# Mutating a minibinder against an MmcQ/YjbR family protein

The target is an MmcQ/YjbR family DNA-binding protein from Lactobacillales.

Target sequence: MTEKELIQIVIDETGGFLDHPFNGGSSHEKINWNIIRHHRNRKILAMVFIKDDHLLINLKLSPEHGEFARKLRGVEPGYHMNKTHWNTIDVNHCDVQPQELVGMIRESSALTEK

Starting minibinder: GAAEILKEILSLYKQYKASSDPSEKRRLRRQIRKLAKKVAKPMRVKPEVPSGDEDPDEEIHELLFEVVMSIGKKPGISPEVRAAVEEILKFFNQ

Structure prediction before any mutation:
């Protein structure tokens, strides 16, 4: 799965929009962050980026779901995010099934829409 | 300057993360919010402000994340401001 494909999946499933990514700015990490937000409240619902050649997505899950999800390969506490609520999924190197990933995307959208 | 305000925010946020006292955490959140507003104005950024009755720890984190992302996206920020933004981002992963 490519970065563009993942961003499109997130937008299609949630109705969110892509906020302008970093233009490779002054970050020491040289990461271009693709932030997807709700139109209504502009809260971040997902963050898509490449780090060390891995395609990653940050998603908000309930603390209980996040705890269980982090038992799977390729799911870690959310990079740069609150670690209780946010999780980073290595989408091309994880035990998360595609349908499960879509469910997590929809959950993140529901939790951030409030 | 903006770099000084960002450094003060990080200092207060470190105290916030180390605290288990609800009253102290409420005071630190108020101070951090005041400084976030103080840095956003001169930097001409409008970070998204958390709304609703969310987890206060998440809400203050989101505010800081929005502030540093908004500042970090600006072209031509000074090396001192850039370094301060990066120190906050580094702390988020500790």
């Amino acid at each position: 799965m490519t970065e563009k494909e993942l961003i499109q999946i997130v937008i299609d499933e949630t109705g969110g929009f892509l906020d302008h990514p970093f233009n490779g700015g002054s970050s020491h990490e040289k990461i271009n962050w693709n932030i997807i937000r709700h139109h209504r409240n502009r809260k971040i619902l997902a963050m898509v980026f490449i780090k060390d050649d891995h395609l990653l997505i940050n998603l908000k899950l309930s603390p209980e779901h996040g705890e269980f999800a982090r038992k799977l390969r390729g799911v870690e506490p959310g990079y740069h995010m609150n670690k209780t609520h946010w999780n980073t999924i290595d989408v091309n190197h994880c035990d998360v099934q595609p349908q499960e990933l879509v469910g997590m995307i929809r959950e993140s959208s529901a939790l951030t829409e409030k | 300057g903006a770099a000084e305000i960002l450094k003060e925010i990080l200092s207060l946020y470190k105290q916030y993360k180390a605290s288990s006292d609800p009253s102290e955490k409420r005071r630190l959140r108020r101070q951090i919010r005041k400084l976030a507003k103080k840095v956003a104005k001169p930097m001409r950024v409008k970070p998204e402000v958390p709304s609703g009755d969310e987890d206060p720890d998440e809400e203050i984190h989101e505010l800081l994340f929005e502030v540093v992302m908004s500042i970090g996206k600006k072209p031509g920020i000074s090396p001192e401001v850039r370094a301060a933004v990066e120190e906050i981002l580094k702390f988020f992963n500790q």

Every structure and outcome here comes from computational prediction, with nothing measured at the bench.

## Candidate 1

Binder lysine 73 went to isoleucine, and leucine 89 to serine. Lys73 had formed a salt bridge with the target's Asp19 and leaned on Phe22, while Leu89 lay against the target's His80.

The pair was a large setback for predicted binding. No reliable complex emerged, and either the lost charge or the lost nonpolar surface could have been responsible.

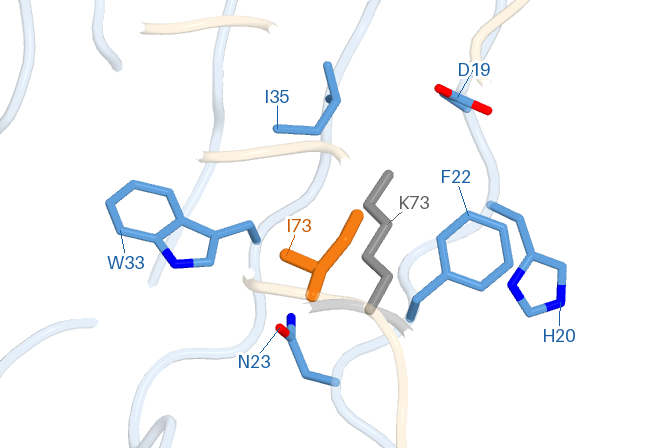
Lysine 73 to isoleucine near the target's Asp19 and Phe22, with the old side chain gray, the new one orange and target residues blue. These views use one predicted model apiece and draw its polar contacts as dashes; a bond that most other predictions lack is treated as absent in the text.

## Candidate 2

Glutamate 48, a loop residue paired with the target's Arg42, became arginine. Phenylalanine 92, resting on the target's His80, became valine.

Relative to the working design, this was predicted to be highly detrimental. Arg48 put a positive charge near the target's Arg37, and the small Val92 only grazed His80. Both repulsion and poorer packing may have contributed.

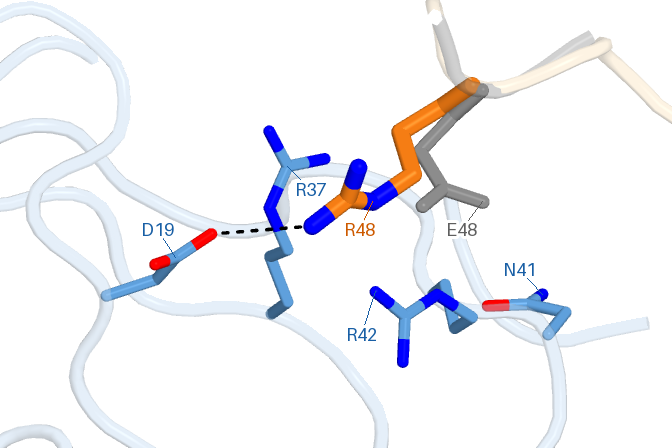
Glutamate 48 to arginine, with the target's Arg37 and Arg42.

## Candidate 3

Phenylalanine 92, the helix 4 ring against the target's His80, was changed to histidine.

This variant was modelled as a much weaker binder. His92 still met His80, but the binder's His61 and Asn93 each lost a hydrogen bond to that residue. A smaller, more polar ring seemed to support the patch less well.

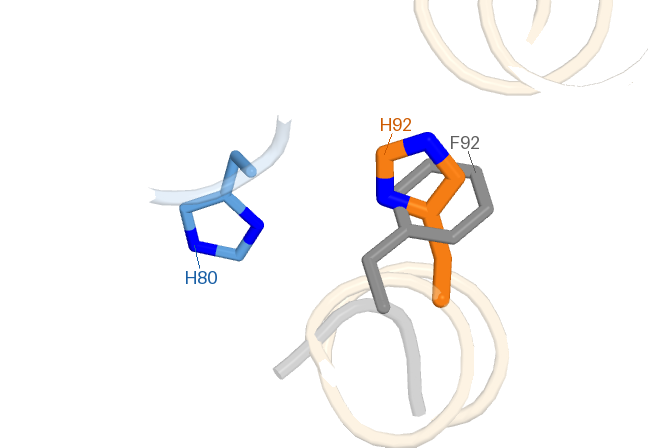
Phenylalanine 92 to histidine beside the target's His80.

## Candidate 4

Glutamate 48 to arginine was combined with glutamate 66 to aspartate. The glutamates had formed salt bridges with the target's Arg42 and Arg37, respectively.

Predicted binding worsened sharply. Asp66 kept its bridge, but Arg48 sat beside the target's like-charged Lys43, and the binder's Asp55 lost its hydrogen bond to the target's His85. Repulsion was plausible, though the mutations could not be separated.

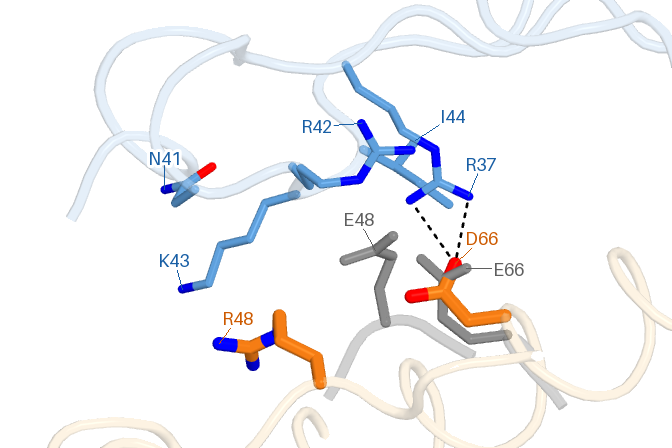
Glutamate 48 to arginine and glutamate 66 to aspartate, with the target's Arg37, Arg42 and Lys43.

## Candidate 5

Serine 51, in the binder's loop, was changed to glycine. It had only brushed the target's Lys43 and Lys114.

The computed affinity exceeded that of the working design, and this candidate replaced it. Gly51 itself hardly touched the target, but the binder's Glu48, Phe65 and Pro75 gained packing against the target's Arg37, Phe22 and Gly25, respectively. Losing the serine may have let the interface settle differently.

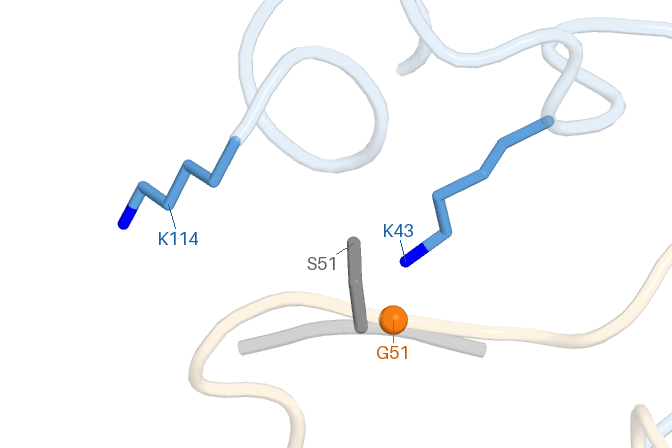
Serine 51 to glycine near the target's Lys43 and Lys114.

## Candidate 6

Aspartate 53, a loop residue with no consistent target contact, became tyrosine.

In silico, this lowered affinity greatly. The complex had no dependable pose, so contacts offered no explanation.

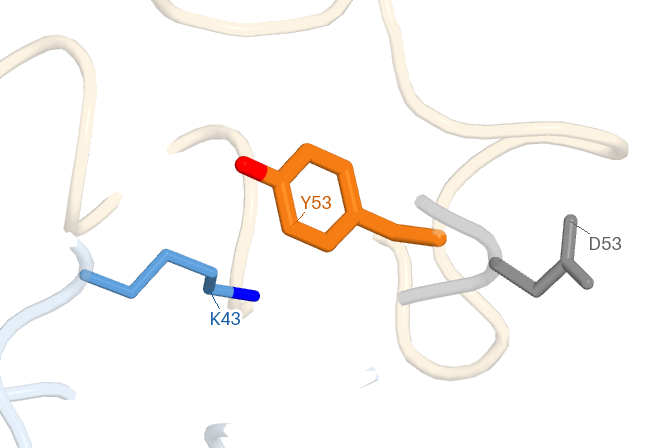
Aspartate 53 to tyrosine, laid onto the working design's pose near the target's Lys43.

## Candidate 7

Glutamate 62 in helix 3, which skimmed the target's Lys43, became glutamine.

This was a neutral change for predicted binding and was not kept. Gln62 lightly touched the target's Ile44 and Met81, while the binder's Phe65 and Pro75 lost some packing. The charge at 62 appeared dispensable.

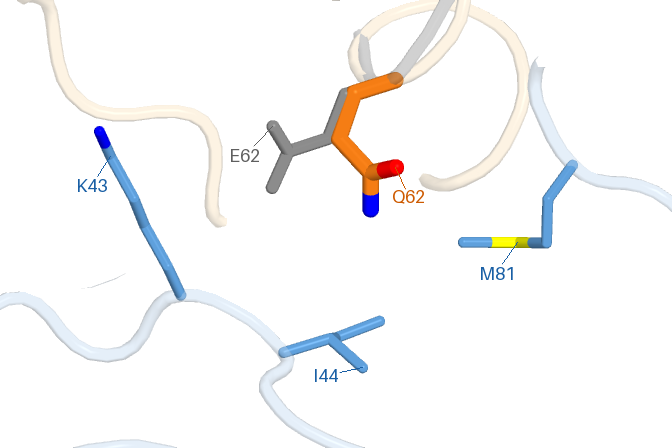
Glutamate 62 to glutamine, with the target's Lys43, Ile44 and Met81.

## Candidate 8

Glutamate 54 was shortened to aspartate. From the loop, it had formed salt bridges with the target's Lys43 and Lys60.

The mutation was predicted to be detrimental to binding. Asp54 held no lasting contact, probably because a side chain one carbon shorter could not reach the lysines.

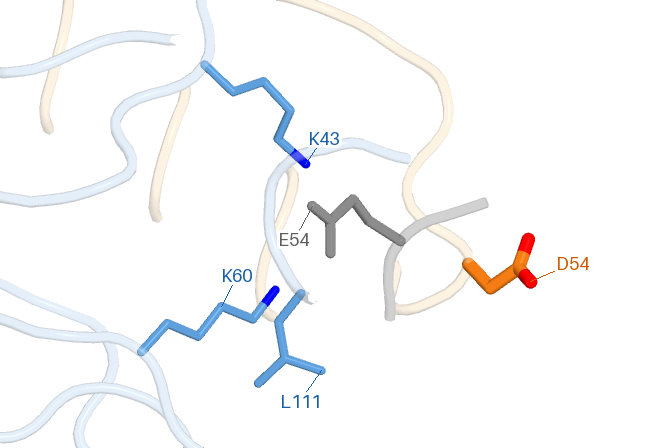
Glutamate 54 to aspartate, with the target's Lys43 and Lys60.

## Candidate 9

Tyrosine 16 in helix 1 went to aspartate, alongside aspartate 53 to tyrosine. Neither original residue touched the target consistently.

The variant was computed to be a far weaker binder, with no trustworthy pose. Tyr53 alone had done the same, leaving the effect of Asp16 unknown.

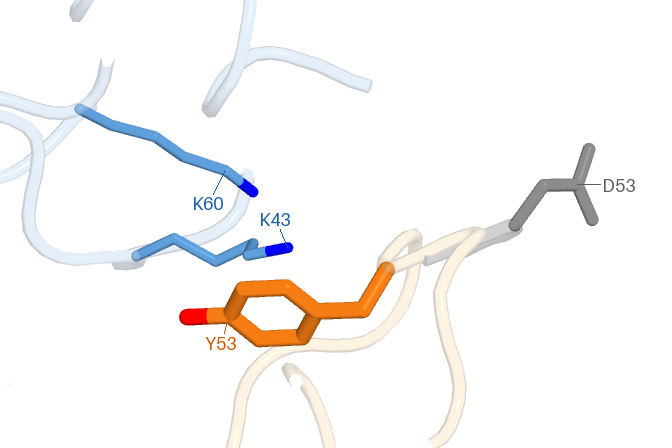
Aspartate 53 to tyrosine, overlaid on the working design's pose with the target's Lys43 and Lys60.

## Candidate 10

Arginine 82 in helix 4, hydrogen-bonded to the target's His28, became tyrosine.

Predicted binding held, and the working design stayed. Tyr82 lay against the target's Gly25 and Ser26 in a shifted pose. The binder's Glu48 lost its bridge to the target's Arg42 while Lys73 gained one to the target's Asp19, so gains and losses may have cancelled.

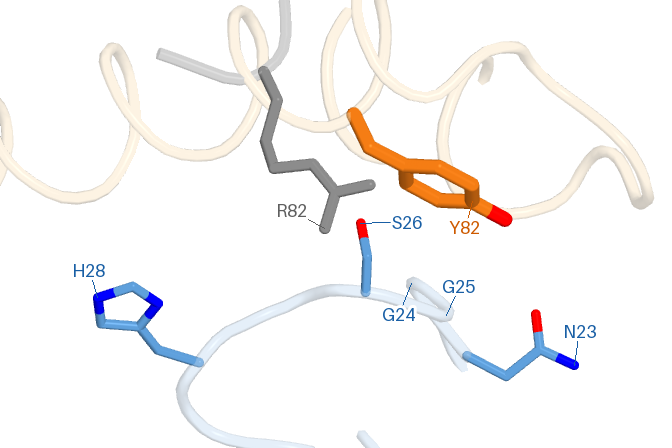
Arginine 82 to tyrosine, with the target's Gly25, Ser26 and His28.

## Candidate 11

Glutamate 66, the helix 3 partner of the target's Arg37, was changed to aspartate on its own.

The modelled affinity trailed far behind the working design's. Asp66 retained the salt bridge, so the contacts did not explain the drop. Aspartate's shorter reach or lower helix propensity might have mattered.

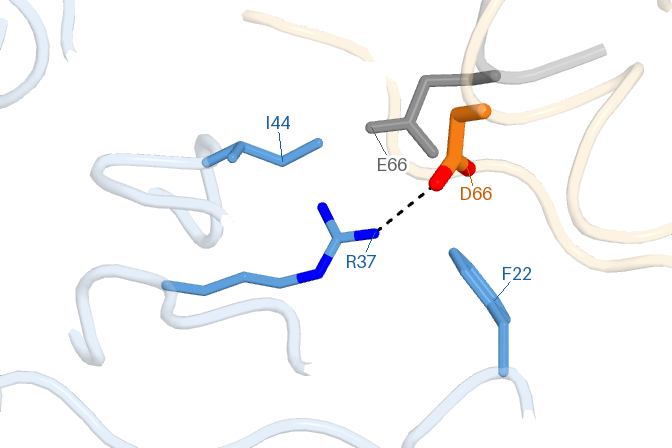
Glutamate 66 to aspartate, with the target's Phe22, Arg37 and Ile44.

## Candidate 12

Aspartate 57 to histidine was paired with glutamate 66 to aspartate. Asp57 had grazed the target's Asn82, and Glu66 had bridged to Arg37.

The calculation pointed to much lower affinity and gave no credible pose. Asp66 had been costly by itself, so His57 could not be judged.

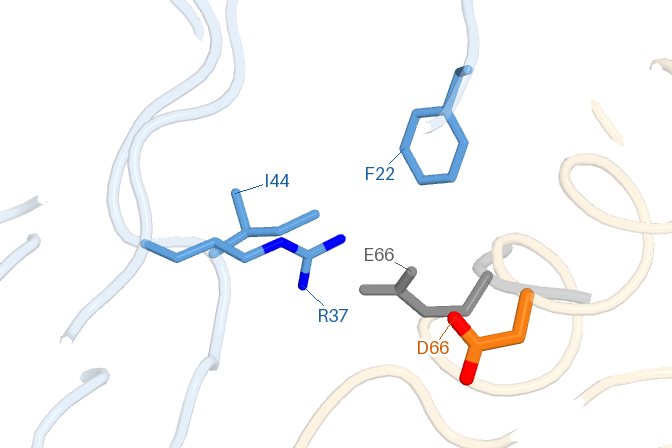
Glutamate 66 to aspartate, placed on the working design's pose near the target's Arg37.

## Candidate 13

Glutamate 48 became glutamine, and lysine 73 became tyrosine. Glu48 had touched the target's Arg37 and paired with Arg42, while Lys73 contacted the target's Pro21, Phe22 and Gly25.

Together they were neutral for predicted binding, and neither was kept. Gln48 stayed against Arg42 without a salt bridge. Tyr73 met the target's Phe22, Ser27 and Trp33 and hydrogen-bonded to Glu29 and Trp33, perhaps offsetting that loss.

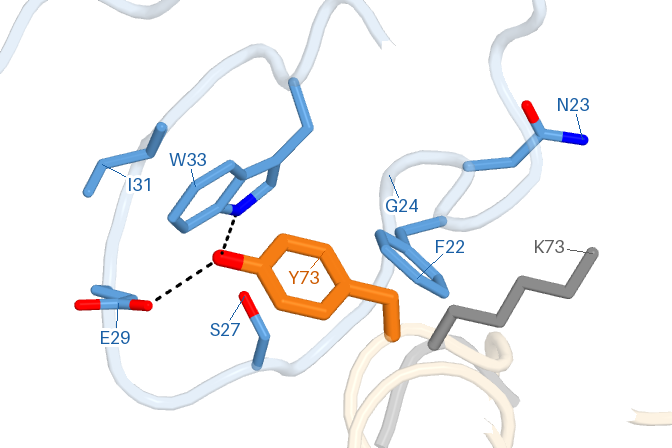
Lysine 73 to tyrosine, with the target's Phe22, Ser27, Glu29 and Trp33.

## Candidate 14

Phenylalanine 65 went to leucine, and serine 70 to threonine. Phe65 had nestled among the target's Phe22, Ile44, Met47, His80 and Met81, whereas Ser70 only brushed Phe22.

The pair was predicted to be neutral and was left behind. The pose moved, with Leu65 against the target's Trp33 and Met81 and Thr70 making no regular contact. New contacts from the binder's Glu86 to the target's Ser26 and Ser27 may have compensated for the lost ring.

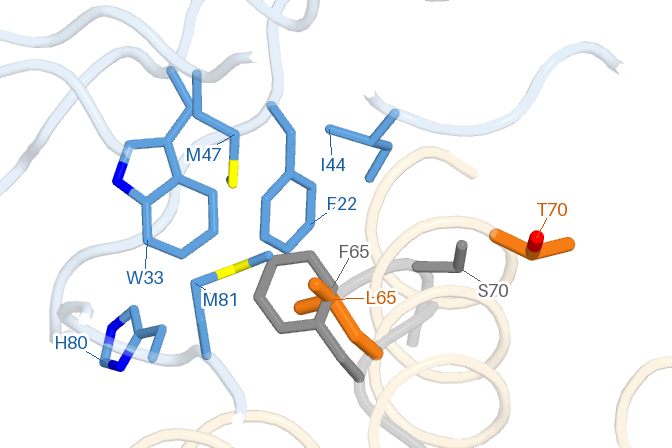
Phenylalanine 65 to leucine and serine 70 to threonine, with the target's Phe22, Trp33 and Met81.

## Candidate 15

Glycine 51, only just touching the target's Lys43, became isoleucine.

The variant was modelled as neither stronger nor weaker, so glycine stayed. Ile51 made no persistent contact. Tolerance of such a bulky residue suggested that the earlier gain did not depend on glycine's flexibility.

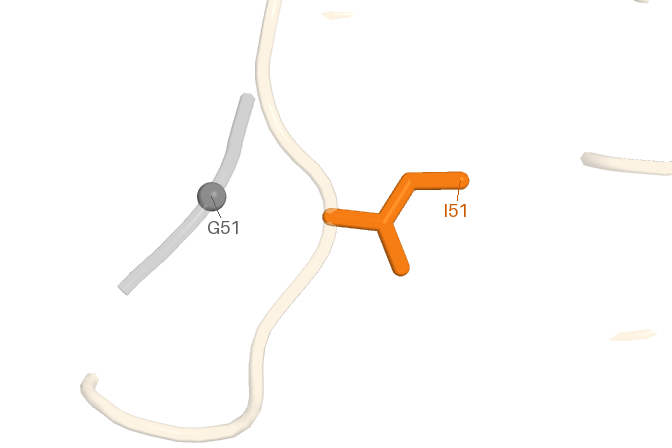
Glycine 51 to isoleucine, with no target residue near enough to draw.

## Candidate 16

Aspartate 53 to tyrosine was combined with glutamate 62 to glutamine. Asp53 had lacked a stable contact, and Glu62 had skimmed the target's Lys43.

Predicted binding improved, and both mutations entered the working design. Tyr53 packed against Lys43, Gln62 brushed the target's Ile44 and Met81, and the binder's Asp55 gained packing on the target's His85. An aromatic ring can suit lysine's nonpolar stem, but Tyr53 alone had been very unfavorable and Gln62 neutral. The gain apparently needed both, for reasons the contacts left unclear.

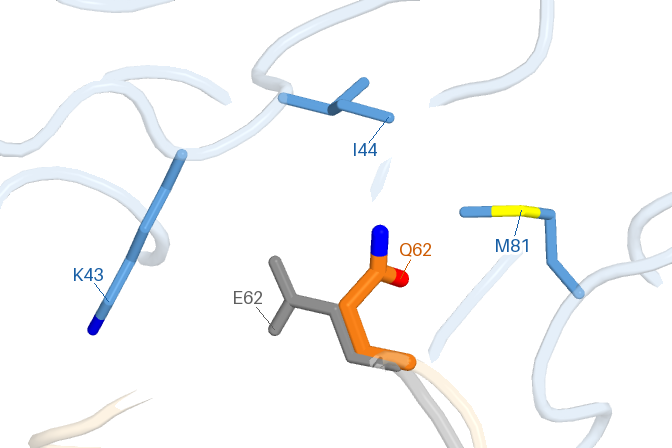
Glutamate 62 to glutamine near the target's Lys43, Ile44 and Met81.

## Candidate 17

Asparagine 93, near the binder's C-terminus, became histidine. It had lain against the target's Tyr79 and His80 and hydrogen-bonded to His80 and Lys83.

The computed affinity fell well short of the working design's. His93 kept only the Tyr79 contact, the pose shifted, and the binder's His61 lost its hydrogen bond to the target's Asn82 backbone. The ring probably could not reproduce the amide's bonding geometry.

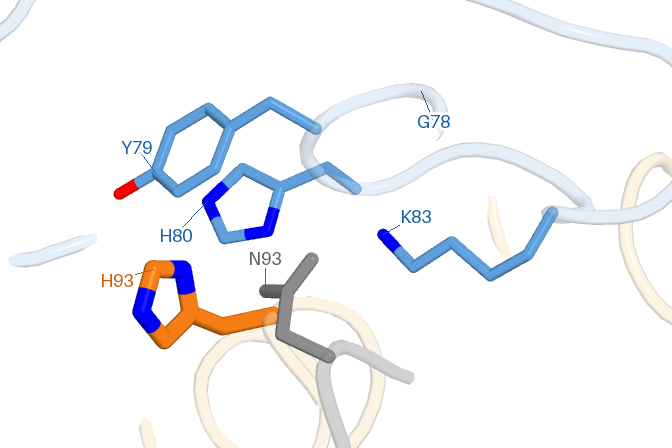
Asparagine 93 to histidine, with the target's Tyr79, His80 and Lys83.

## Candidate 18

Tyrosine 53 went to tryptophan, and glutamate 66 to aspartate. Tyr53 had rested on the target's Lys43, and Glu66 had paired with Arg37.

In silico, affinity dropped steeply. Trp53 still covered Lys43, but Asp66 lost the salt bridge, and the binder's Gly51 lost a backbone hydrogen bond to Lys43. Given its effect alone, Asp66 was the likelier cause.

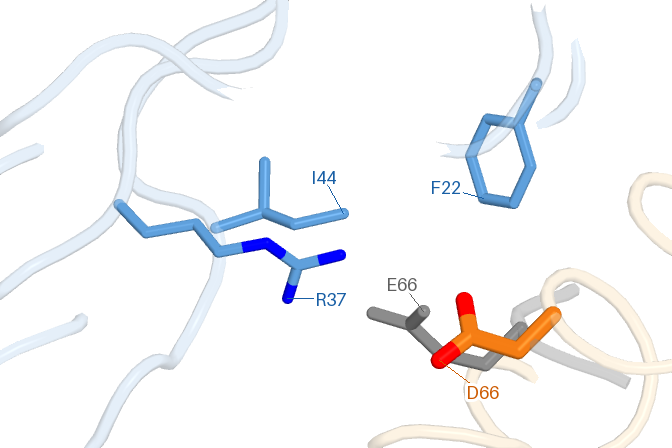
Glutamate 66 to aspartate beside the target's Phe22, Arg37 and Ile44.

## Candidate 19

Serine 11 in helix 1 became glutamate, and aspartate 55 in the loop became asparagine. Ser11 had no regular target contact, while Asp55 hydrogen-bonded to the target's His85.

This was a major setback for predicted binding, with no convincing pose. Weakening the His85 interaction was a plausible cause, but neither mutation was tested alone.

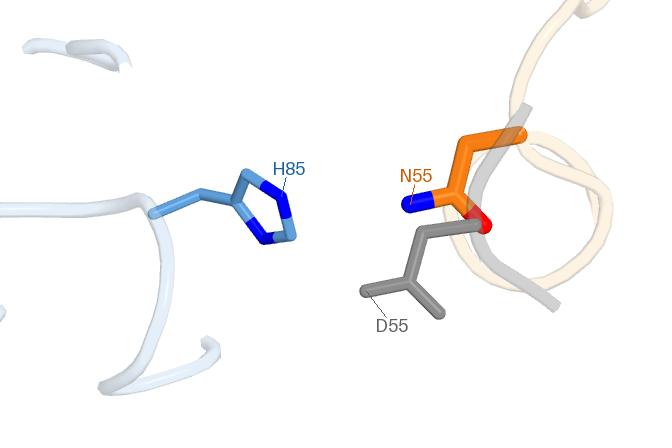
Aspartate 55 to asparagine, with the target's His85.

## What this target wants

The best design was candidate 16, carrying serine 51 to glycine, aspartate 53 to tyrosine and glutamate 62 to glutamine. It was predicted to bind far better than the start, with a confidently modelled interface.

Final minibinder: GAAEILKEILSLYKQYKASSDPSEKRRLRRQIRKLAKKVAKPMRVKPEVPGGYEDPDEEIHQLLFEVVMSIGKKPGISPEVRAAVEEILKFFNQ

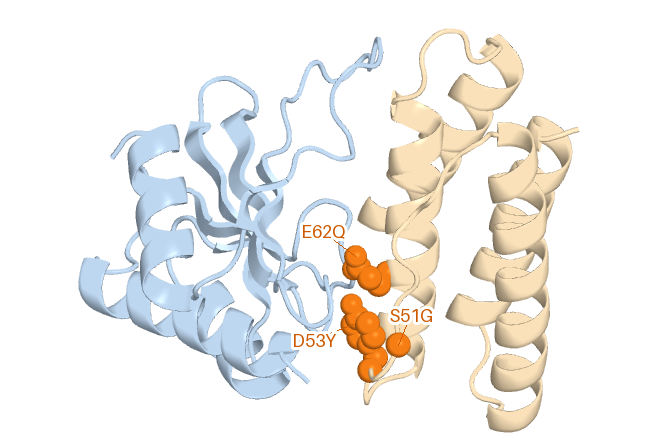
The final complex, with the target pale blue, the binder pale orange and side chains that differ from the start as orange spheres.

The predictions favored acidic side chains facing the target's basic residues: Glu48 at Arg42, Glu54 at nearby lysines (Lys114 in the final model), Glu58 at Lys60 and Glu66 at Arg37. Length mattered, since aspartate did poorly at both 54 and 66. Both candidates with arginine at 48 also fared badly.

Nonpolar contact came from the binder's Phe65 and Met69 around the target's Phe22, and from Leu89 and Phe92 against the target's His80. Position 92 favored phenylalanine over histidine, whereas leucine at 65 was tolerated alongside Thr70. The models also favored Asn93 for hydrogen bonds to the target's His80 and Lys83. The binder's His61, never mutated, bonded to the target's backbone at His80 and Asn82, and Asp55 bonded to the target's His85.

Binder positions 51 and 82 allowed more variety, with glycine or isoleucine at 51 and arginine or tyrosine at 82. Tyrosine at 53 was favored only together with glutamine at 62.